Fv against bacterial 1,4-alpha-glucan branching enzyme: mutant-by-mutant notes on the interface

The surface this antibody covers is a mixed one: strands and loops of the target where greasy side chains sit among many charged ones, both acids and bases. The target is 1,4-alpha-glucan branching enzyme from bacteria, possibly just one domain of it. The binder is an Fv, with heavy chain HC and light chain LC. Everything below, structures and outcomes alike, is a structure prediction model's opinion of the interface; nobody measured any of it at the bench.

Target sequence: MRMSSAETTTDHKKIKEWVEARGGTPTKVKGTGDSDEEGILRIDFGEPEDSLEPISWDAFFSVFEESRLAFLHQDKTGDGSTSRFFKFVKRDGQG
Starting binder: VH: EVQLVQSGAEVKKPGASVKVSCKASGYTFTNKYIYWVRQAPGQGLEWIGEIDPNNGGTNFNEKFKSRATLTVDTSTSTAYLELSSLRSEDTAVYYCARENVEIYWGQGTLVTVSS VL: DIQMTQSPSSLSASVGDRVTITCKASQNVLYELAWFQQKPGKAPKGLIYSAKVLKSGVPSRFSGSGSGTDFTLTISSLQPEDFATYYCQQLDDYPLTFGQGTKVEIK

Modelled complex:
């Protein structure tokens, strides 16, 4: 599949809008992000997983910036359906 | 409890196709990706591809892209792998797995390709 | 494709030993790494996700560490049921590749 519509962004508003349009919510992996440790961010689509903790967008983006992440996302699949594909990348490591 | 139950063992001749099913339960089927892995006898694990049951979108290991088809039937919460133009080196146990953070595996389906 | 290289390919150990298995990615995969245990004739079983988080129901003698390219699975006190083959898998970029496996055998 060619990902001609894929793009990378650090724009918080774009990320929030992309995620919420697909029914996603910001989360972190439970047990991460305490004290000196960076939280491990995830997006939860649909029913909650026990391993994920919902967090505010403010908390999400705080970790996102601390970890110097970027958001690679695909808007549509090859057949034109809405895609939920995304991944986090380091800002100096293009994917 | 999350469960993935796969179809039974298959014996096929070279050049044939096989279709393996993976019935999911214990969660909302369309919420999580299903991926497929195979393991030849005495060998490691090889990722084949994945499907988003919400929209049917797929991503493949290029090795299999021309011969593998992934589909879902949301009415039965079942994912399918079809592999065509079978060769003897396609003999393996084929597994489905449900993605996200915690990964759950089906029990495996032995596909034997022999003349 | 991201190559995942495990070390060692096999090891012999006694019950009670501390066992360390490493997994090296050919590029940065952040924390997108899982560890699995597989016994002969059985499907793989998840142990560790997100590099370091223990899956529910997995004994606390298992632990994971690392990020980026270098990852470690540790078994603090090997038990009889831990003799198996262990695999890492990166979940950062397609194809979602596995390490070649590490067989842990009884000494």
């Amino acid at each position: 599949m060619r990902m001609s519509s894929a793009e990378t962004t650090t724009d918080h508003k774009k990320i929030k809008e992309w995620v919420e349009a697909r029914g996603g919510t910001p989360t972190k992996v439970k047990g991460t992000g305490d004290s000196d440790e960076e939280g491990i961010l995830r997006i939860d689509f649909g029913e909650p997983e026990d391993s994920l903790e919902p967090i505010s967008w403010d908390a999400f983006f705080s970790v996102f910036e601390e970890s110097r992440l970027a958001f690679l996302h695909q808007d549509k699949t090859g057949d034109g359906s809405t895609s939920r594909f995304f991944k986090f990348v380091k800002r100096d490591g293009q994917g | 409890e999350v469960q993935l139950v796969q179809s039974g063992a298959e014996v096929k001749k070279p050049g044939a196709s096989v279709k393996v099913s993976c019935k999911a339960s214990g969660y909302t089927f369309t919420n999580k990706y299903i991926y497929w892995v195979r393991q030849a006898p005495g060998q490691g694990l090889e990722w084949i591809g994945e499907i988003d049951p919400n929209n049917g979108g797929t991503n493949f290991n290029e090795k299999f892209k021309s011969r593998a088809t992934l589909t879902v039937d949301t009415s039965t919460s079942t994912a399918y792998l079809e592999l065509s133009s079978l060769r003897s080196e396609d003999t393996a146990v084929y597994y489905c797995a449900r993605e996200n953070v915690e990964i759950y595996w089906g029990q495996g389906t032995l596909v034997t390709v022999s003349s | 494709d991201i190559q995942m290289t495990q070390s060692p390919s096999s090891l012999s150990a006694s019950v009670g030993d501390r066992v360390t298995i490493t997994c090296k990615a050919s590029q940065n995969v952040l924390y997108e790494l899982a560890w699995f245990q597989q016994k002969p004739g059985k499907a793989p079983k998840g142990l560790i996700y997100s590099a370091k988080v223990l899956k529910s129901g997995v004994p606390s003698r298992f632990s994971g560490s690392g990020s980026g390219t270098d990852f470690t699975l540790t078994i603090s006190s090997l038990q009889p049921e831990d003799f198996a083959t262990y695999y890492c898998q990166q979940l950062d970029d397609y194809p979602l590749t596995f390490g070649q496996g590490t067989k842990v055998e009884i000494k």

Numbering runs straight along each chain, so it won't match the usual antibody schemes. In the starting model, HC K32 and R98 paired with acids on the target (D44 and E49), and HC D52 paired with target R84. On the light chain, E32 faced target R42, K52 faced target E37, and D92 and D93 both faced target K87. "The parent" means the best design so far, beginning with this one.

1. Computed LC Y49K plus LC K52R vs. the parent: predicted negative for binding. Y49 is a framework residue that packed on target V29 and S51, while K52 in CDR-L2 made a salt bridge with target E37. The mutant's placement was too uncertain to read new contacts. R52 keeps the positive charge, but K49 gives up an aromatic ring, which may have hurt; the pair was not separated. The parent stayed as it was.

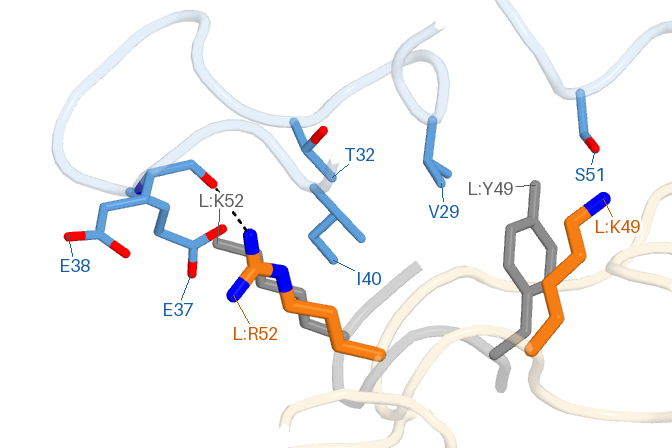
Close-up of LC K52R and LC Y49K, with the old side chains in gray, the new ones in orange, and target residues V29, T32, E37, E38, I40 and S51 in blue. Throughout, dashed lines are the polar contacts of just the one model drawn; the description keeps to bonds found in a majority of the models.

2. Interface score for LC S50N plus LC D93I against the target: likely far worse than that of the parent. S50 in CDR-L2 hydrogen-bonded to target R42, and D93 in CDR-L3 formed a salt bridge with target K87. The model could not place the mutant reliably, so neither new side chain can be followed. Isoleucine has no charge to offer a lysine, which is a plausible part of the loss. Neither change was kept.

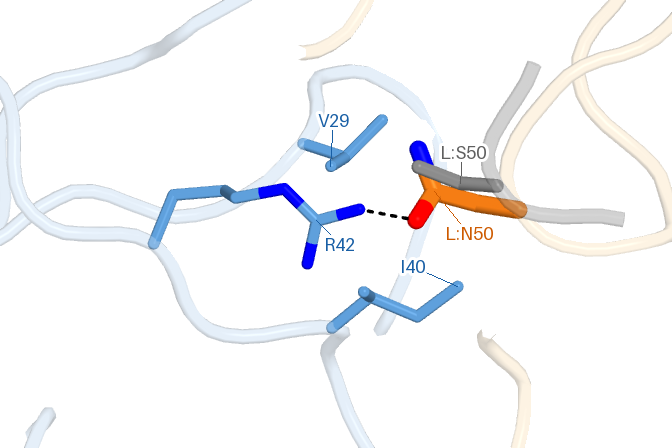
Close-up of LC S50N, with target residues V29, I40 and R42.

3. Scored LC S50Q, on its own this time. Verdict: a predicted loss. The parent's S50 still had its hydrogen bond to target R42, and again the mutant's pose was too unsure to show what replaced it. Glutamine is polar too, so polarity alone doesn't seem to be enough; its extra length may be the problem. S50 stayed.

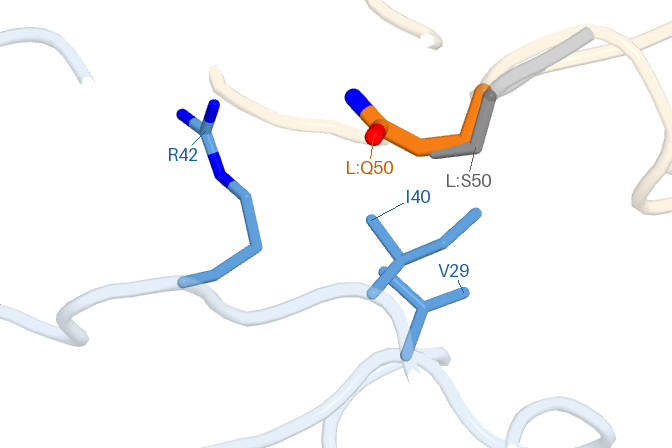
Close-up of LC S50Q, with target residues V29, I40 and R42.

4. The HC Y33F plus HC V101A mutant is likely to bind the target more avidly than the parent. In CDR-H1, Y33 had made only slight contact with target R84 and F85, whereas F33 packed on both. In CDR-H3, A101 kept V101's packing on target L52 but dropped R42. Nearby, HC N31 and N59 picked up target F45 and F85, while HC N55 lost S81 and N100 lost its hydrogen bond to E49. A less polar ring plausibly suits F85, though the two changes arrived together. Both were carried forward.

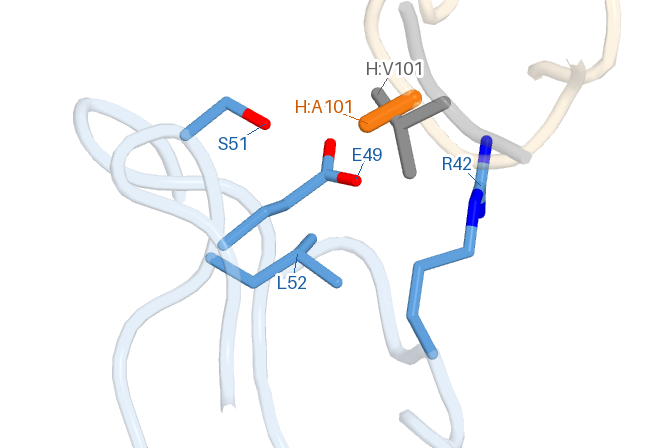
Close-up of HC V101A, with target residues R42, E49, S51 and L52.

5. It was HC N31K that was evaluated next, and the resulting binder is predicted to be looser than the parent. N31, in CDR-H1, packed on target F45 and G46; K31 held only G46, and neighboring HC K32 lost its packing on target E49. My inference is that the long lysine chain fits less neatly here than the compact asparagine. N31 stayed.

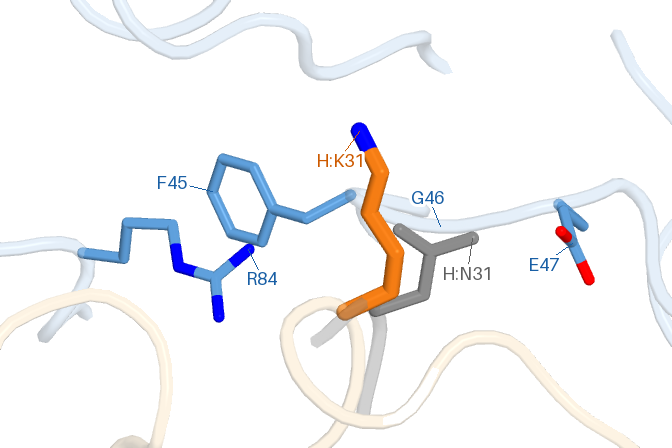
Close-up of HC N31K, with target residues F45, G46, E47 and R84.

6. The HC F33Y plus HC T58Y mutant is predicted to lose affinity. Y33 fell back to slight contact with target R84 and F85, where F33 had packed on both. In CDR-H2, T58 had only grazed F85, and Y58 packed on target R2 instead. The added hydroxyl at 33 may be poorly suited to this spot, but T58Y could share the blame. The parent kept F33 and T58.

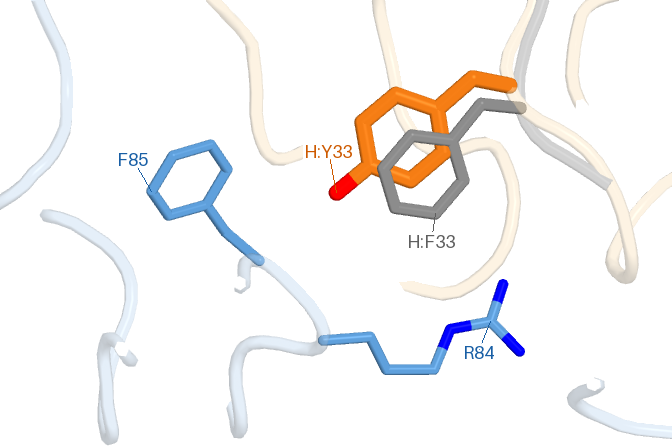
Close-up of HC F33Y, with target residues R84 and F85.

7. Computed LC L30F plus LC E32D vs. the parent: predicted negative for binding. Both sit in CDR-L1. L30 packed on target L69, F88 and K90; F30 kept K90, gained V89 and lost the other two. D32 held on to E32's salt bridge with target R42. Elsewhere, HC E50 gained packing on F85 and LC S50 lost I40. The bulkier ring may not fit as well as leucine, but the pair can't be split. Neither change was kept.

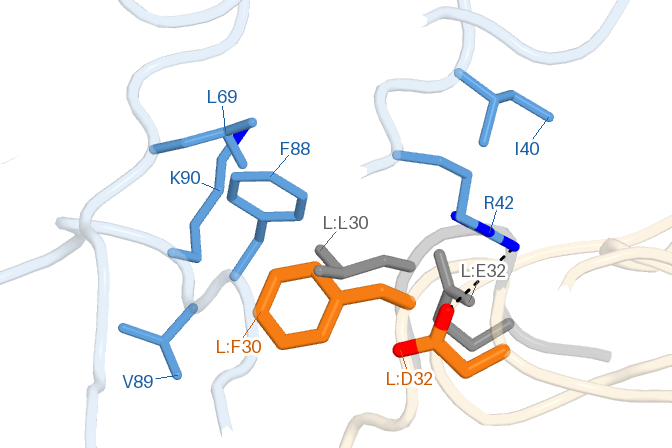
Close-up of LC L30F and LC E32D, with target residues I40, R42, L69, F88, V89 and K90.

8. Interface score for LC D92Q against the target: likely far better than that of the parent. D92, in CDR-L3, had a salt bridge and a backbone hydrogen bond to target K87. Q92's side chain hydrogen-bonded to the backbone of target F88 instead. HC E50 gained packing on F85 and LC Y94 on K87, while HC K32 lost packing on E49, LC L30 lost F88, and LC D93 lost its salt bridge with K87. Glutamine can hydrogen-bond without carrying a charge, which may suit this spot, but these contacts don't fully explain so large a gain. Q92 joined the parent.

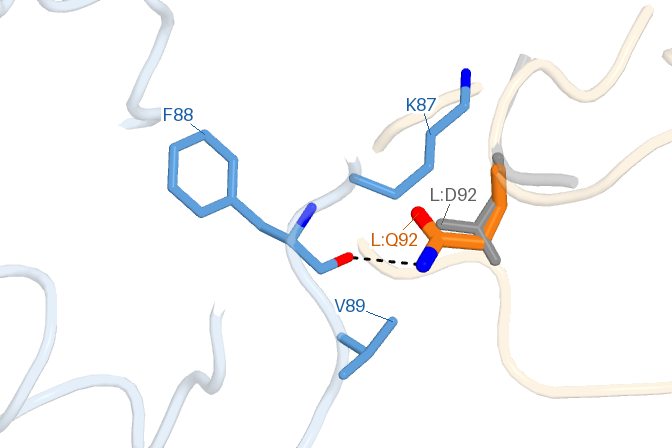
Close-up of LC D92Q, with target residues K87, F88 and V89.

9. Scored HC G57E. Verdict: a predicted loss. G57, in CDR-H2, barely met target T77 and F85. E57 packed on both and hydrogen-bonded to target Q74 and S83, yet HC E50 and D52 lost their packing on F85, and LC Y94 lost K87. LC L30 regained F88 and D93 its salt bridge with K87. Perhaps the bulk of glutamate disturbed its neighbors more than its own contacts repaid. G57 stayed.

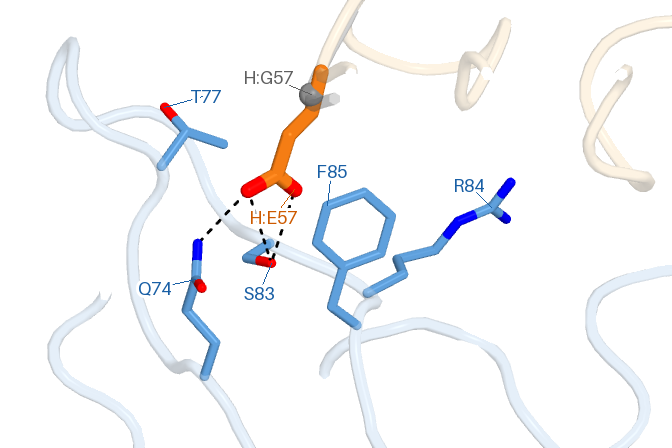
Close-up of HC G57E, with target residues Q74, T77, S83, R84 and F85.

10. The HC N55D plus LC Y31S mutant is likely to bind the target far less avidly than the parent. N55, in CDR-H2, hydrogen-bonded through its side chain to the backbone of target T82; D55 lost that bond and made only slight contacts. In CDR-L1, S31 still packed on target I40 but lost Y31's hydrogen bond to E38. Serine is also much smaller than tyrosine, a likely handicap, though the loss can't be divided between the chains. Both changes were dropped.

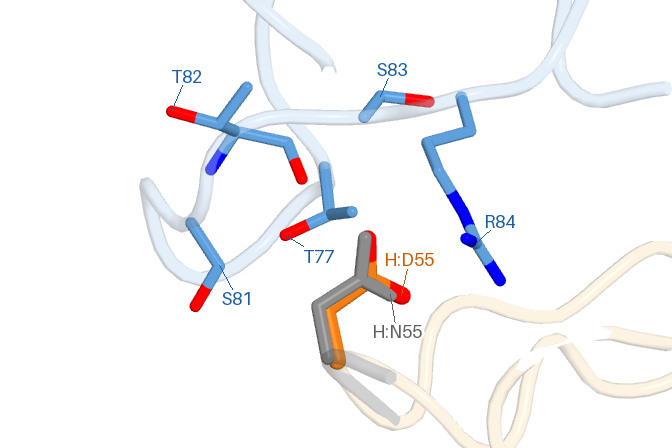
Close-up of HC N55D, with target residues T77, S81, T82, S83 and R84.

11. It was LC Y49W plus LC S50L that was evaluated here, and the resulting binder is predicted to be looser than the parent. Y49 had packed on target V29 and S51, but W49 made only slight contacts. L50 packed on target R42 but lost S50's hydrogen bond to it, along with packing on V29 and I40. HC E50 and D52 also lost F85, and HC E102 lost S51. Leucine's side chain cannot hydrogen-bond, which probably counts against it beside an arginine. Y49 and S50 stayed.

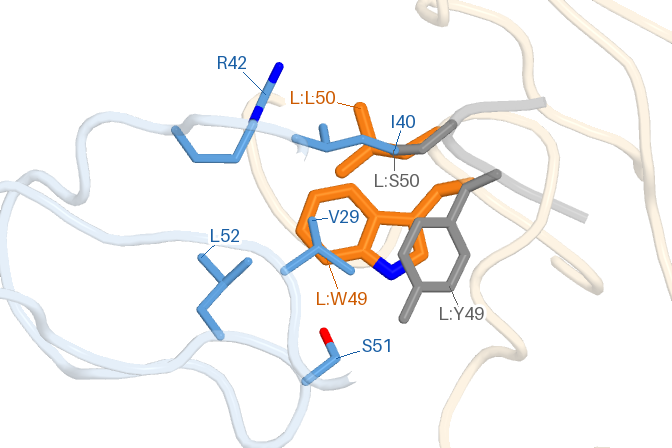
Close-up of LC S50L and LC Y49W, with target residues V29, I40, R42, S51 and L52.

12. The HC N31D plus LC L96Y mutant is predicted to gain affinity. D31 kept N31's packing on target F45 and G46, and its side chain added a hydrogen bond to the backbone of E47. In CDR-L3, L96 had barely met target K87, while Y96 packed on it and hydrogen-bonded to it. HC K32 also regained packing on E49. Tyrosine's ring and hydroxyl plausibly suit a lysine better than leucine does, but the contributions weren't separated. Both changes entered the parent.

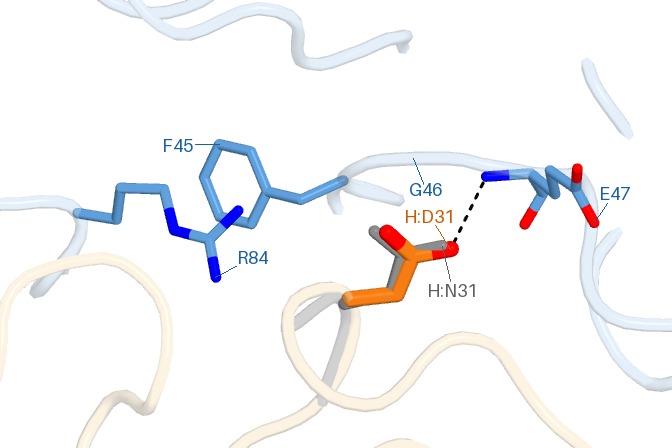
Close-up of HC N31D, with target residues F45, G46, E47 and R84.

13. Computed HC F33L plus LC Y94G vs. the parent: predicted negative for binding. L33 kept packing on target F85 but lost R84. Y94 had packed on target M3; G94 offered only a backbone-to-backbone hydrogen bond with M1. LC Y96 lost its contacts with K87, as did the backbone of L91, while HC N100 gained a hydrogen bond to the backbone of I43 and LC D93 a salt bridge with K87. Both changes remove an aromatic ring, the likeliest common cause. F33 and Y94 stayed.

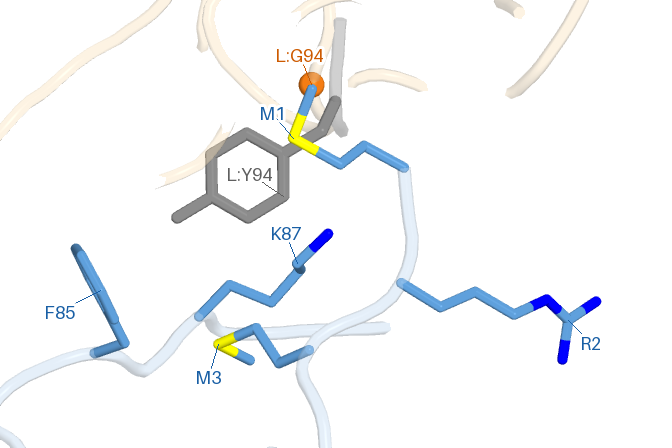
Close-up of LC Y94G, with target residues M1, R2, M3, F85 and K87.

14. Interface score for HC A101V against the target: likely worse than that of the parent. V101 packed on target R42 as well as L52, where A101 had only L52. But HC K32 lost packing on E49, and HC E50 and D52 lost F85. The larger side chain may crowd this part of CDR-H3. A101 stayed.

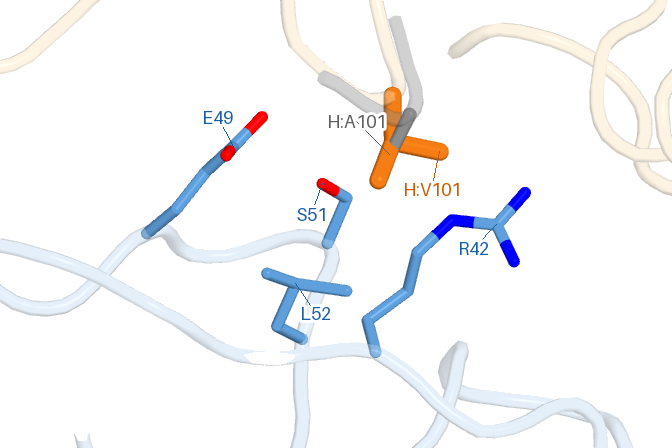
Close-up of HC A101V, with target residues R42, E49, S51 and L52.

15. Scored HC T28N plus HC D52Y. Verdict: a large predicted loss. T28, in CDR-H1, had only brushed target E47, but D52, in CDR-H2, held a salt bridge with R84 and packed on F85. The mutant's pose was too uncertain to show any replacement contacts. Tyrosine has no negative charge to pair with R84, a reasonable suspect, though T28N came along with it. The parent stood.

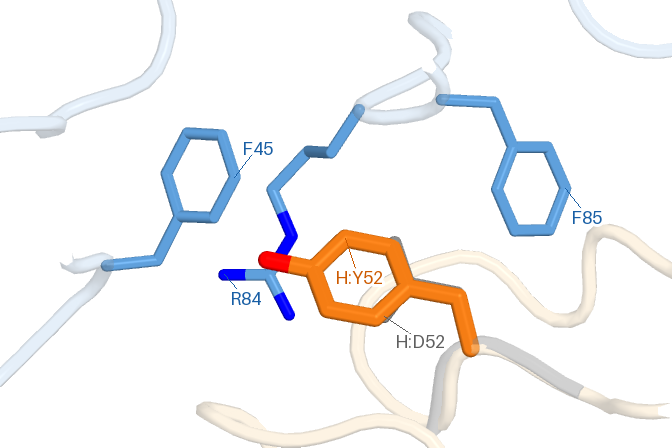
Close-up of HC D52Y, with the mutant laid onto the earlier design's pose and target residues F45, R84 and F85.

That leaves the parent from mutant 12 as the overall best, predicted to be far better than the start. It carries HC N31D, Y33F and V101A, and LC D92Q and L96Y.

Final binder: VH: EVQLVQSGAEVKKPGASVKVSCKASGYTFTDKFIYWVRQAPGQGLEWIGEIDPNNGGTNFNEKFKSRATLTVDTSTSTAYLELSSLRSEDTAVYYCARENAEIYWGQGTLVTVSS VL: DIQMTQSPSSLSASVGDRVTITCKASQNVLYELAWFQQKPGKAPKGLIYSAKVLKSGVPSRFSGSGSGTDFTLTISSLQPEDFATYYCQQLQDYPYTFGQGTKVEIK

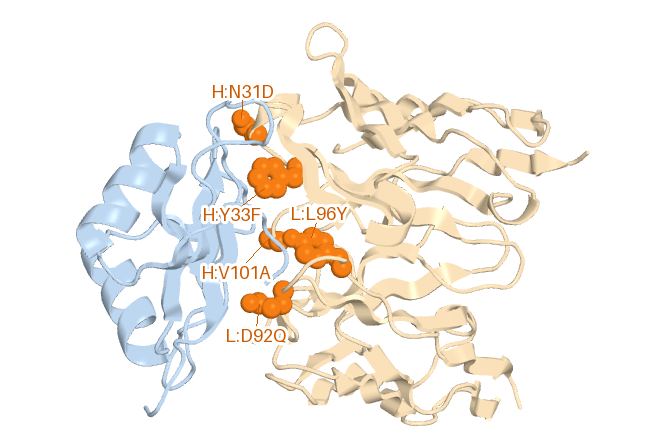
The whole final complex, with the target in pale blue, the binder in pale orange, and the side chains that differ from the start as orange spheres.

So what does this target want? The predictions favor matched charges around the rim: HC K32 and R98 toward target D44 and E49, HC D52 toward R84, LC E32 toward R42, and LC K52 toward E37. They favor phenylalanine at HC 33 against R84 and F85; tyrosine and leucine both did worse there, though never tested alone. HC 101 wants to be small: restoring valine by itself cost predicted binding. HC 31 seems to want a short side chain, with aspartate in the best design and lysine a loss. On the light chain, serine at 50 beat asparagine, glutamine and leucine, all of them larger, and only glutamine was tested alone. Tyrosine at 49 beat lysine and tryptophan, each tried with a partner. Glutamine at 92 has the clearest support, as a large gain from a single change, and tyrosine at 96 looks good against K87, with HC N31D sharing the credit. The things to avoid are bulk at LC 50 or HC 101, a glutamate at HC 57, and assuming that an extra contact means a better binder: HC G57E and A101V both gained contacts of their own and were still predicted to be worse.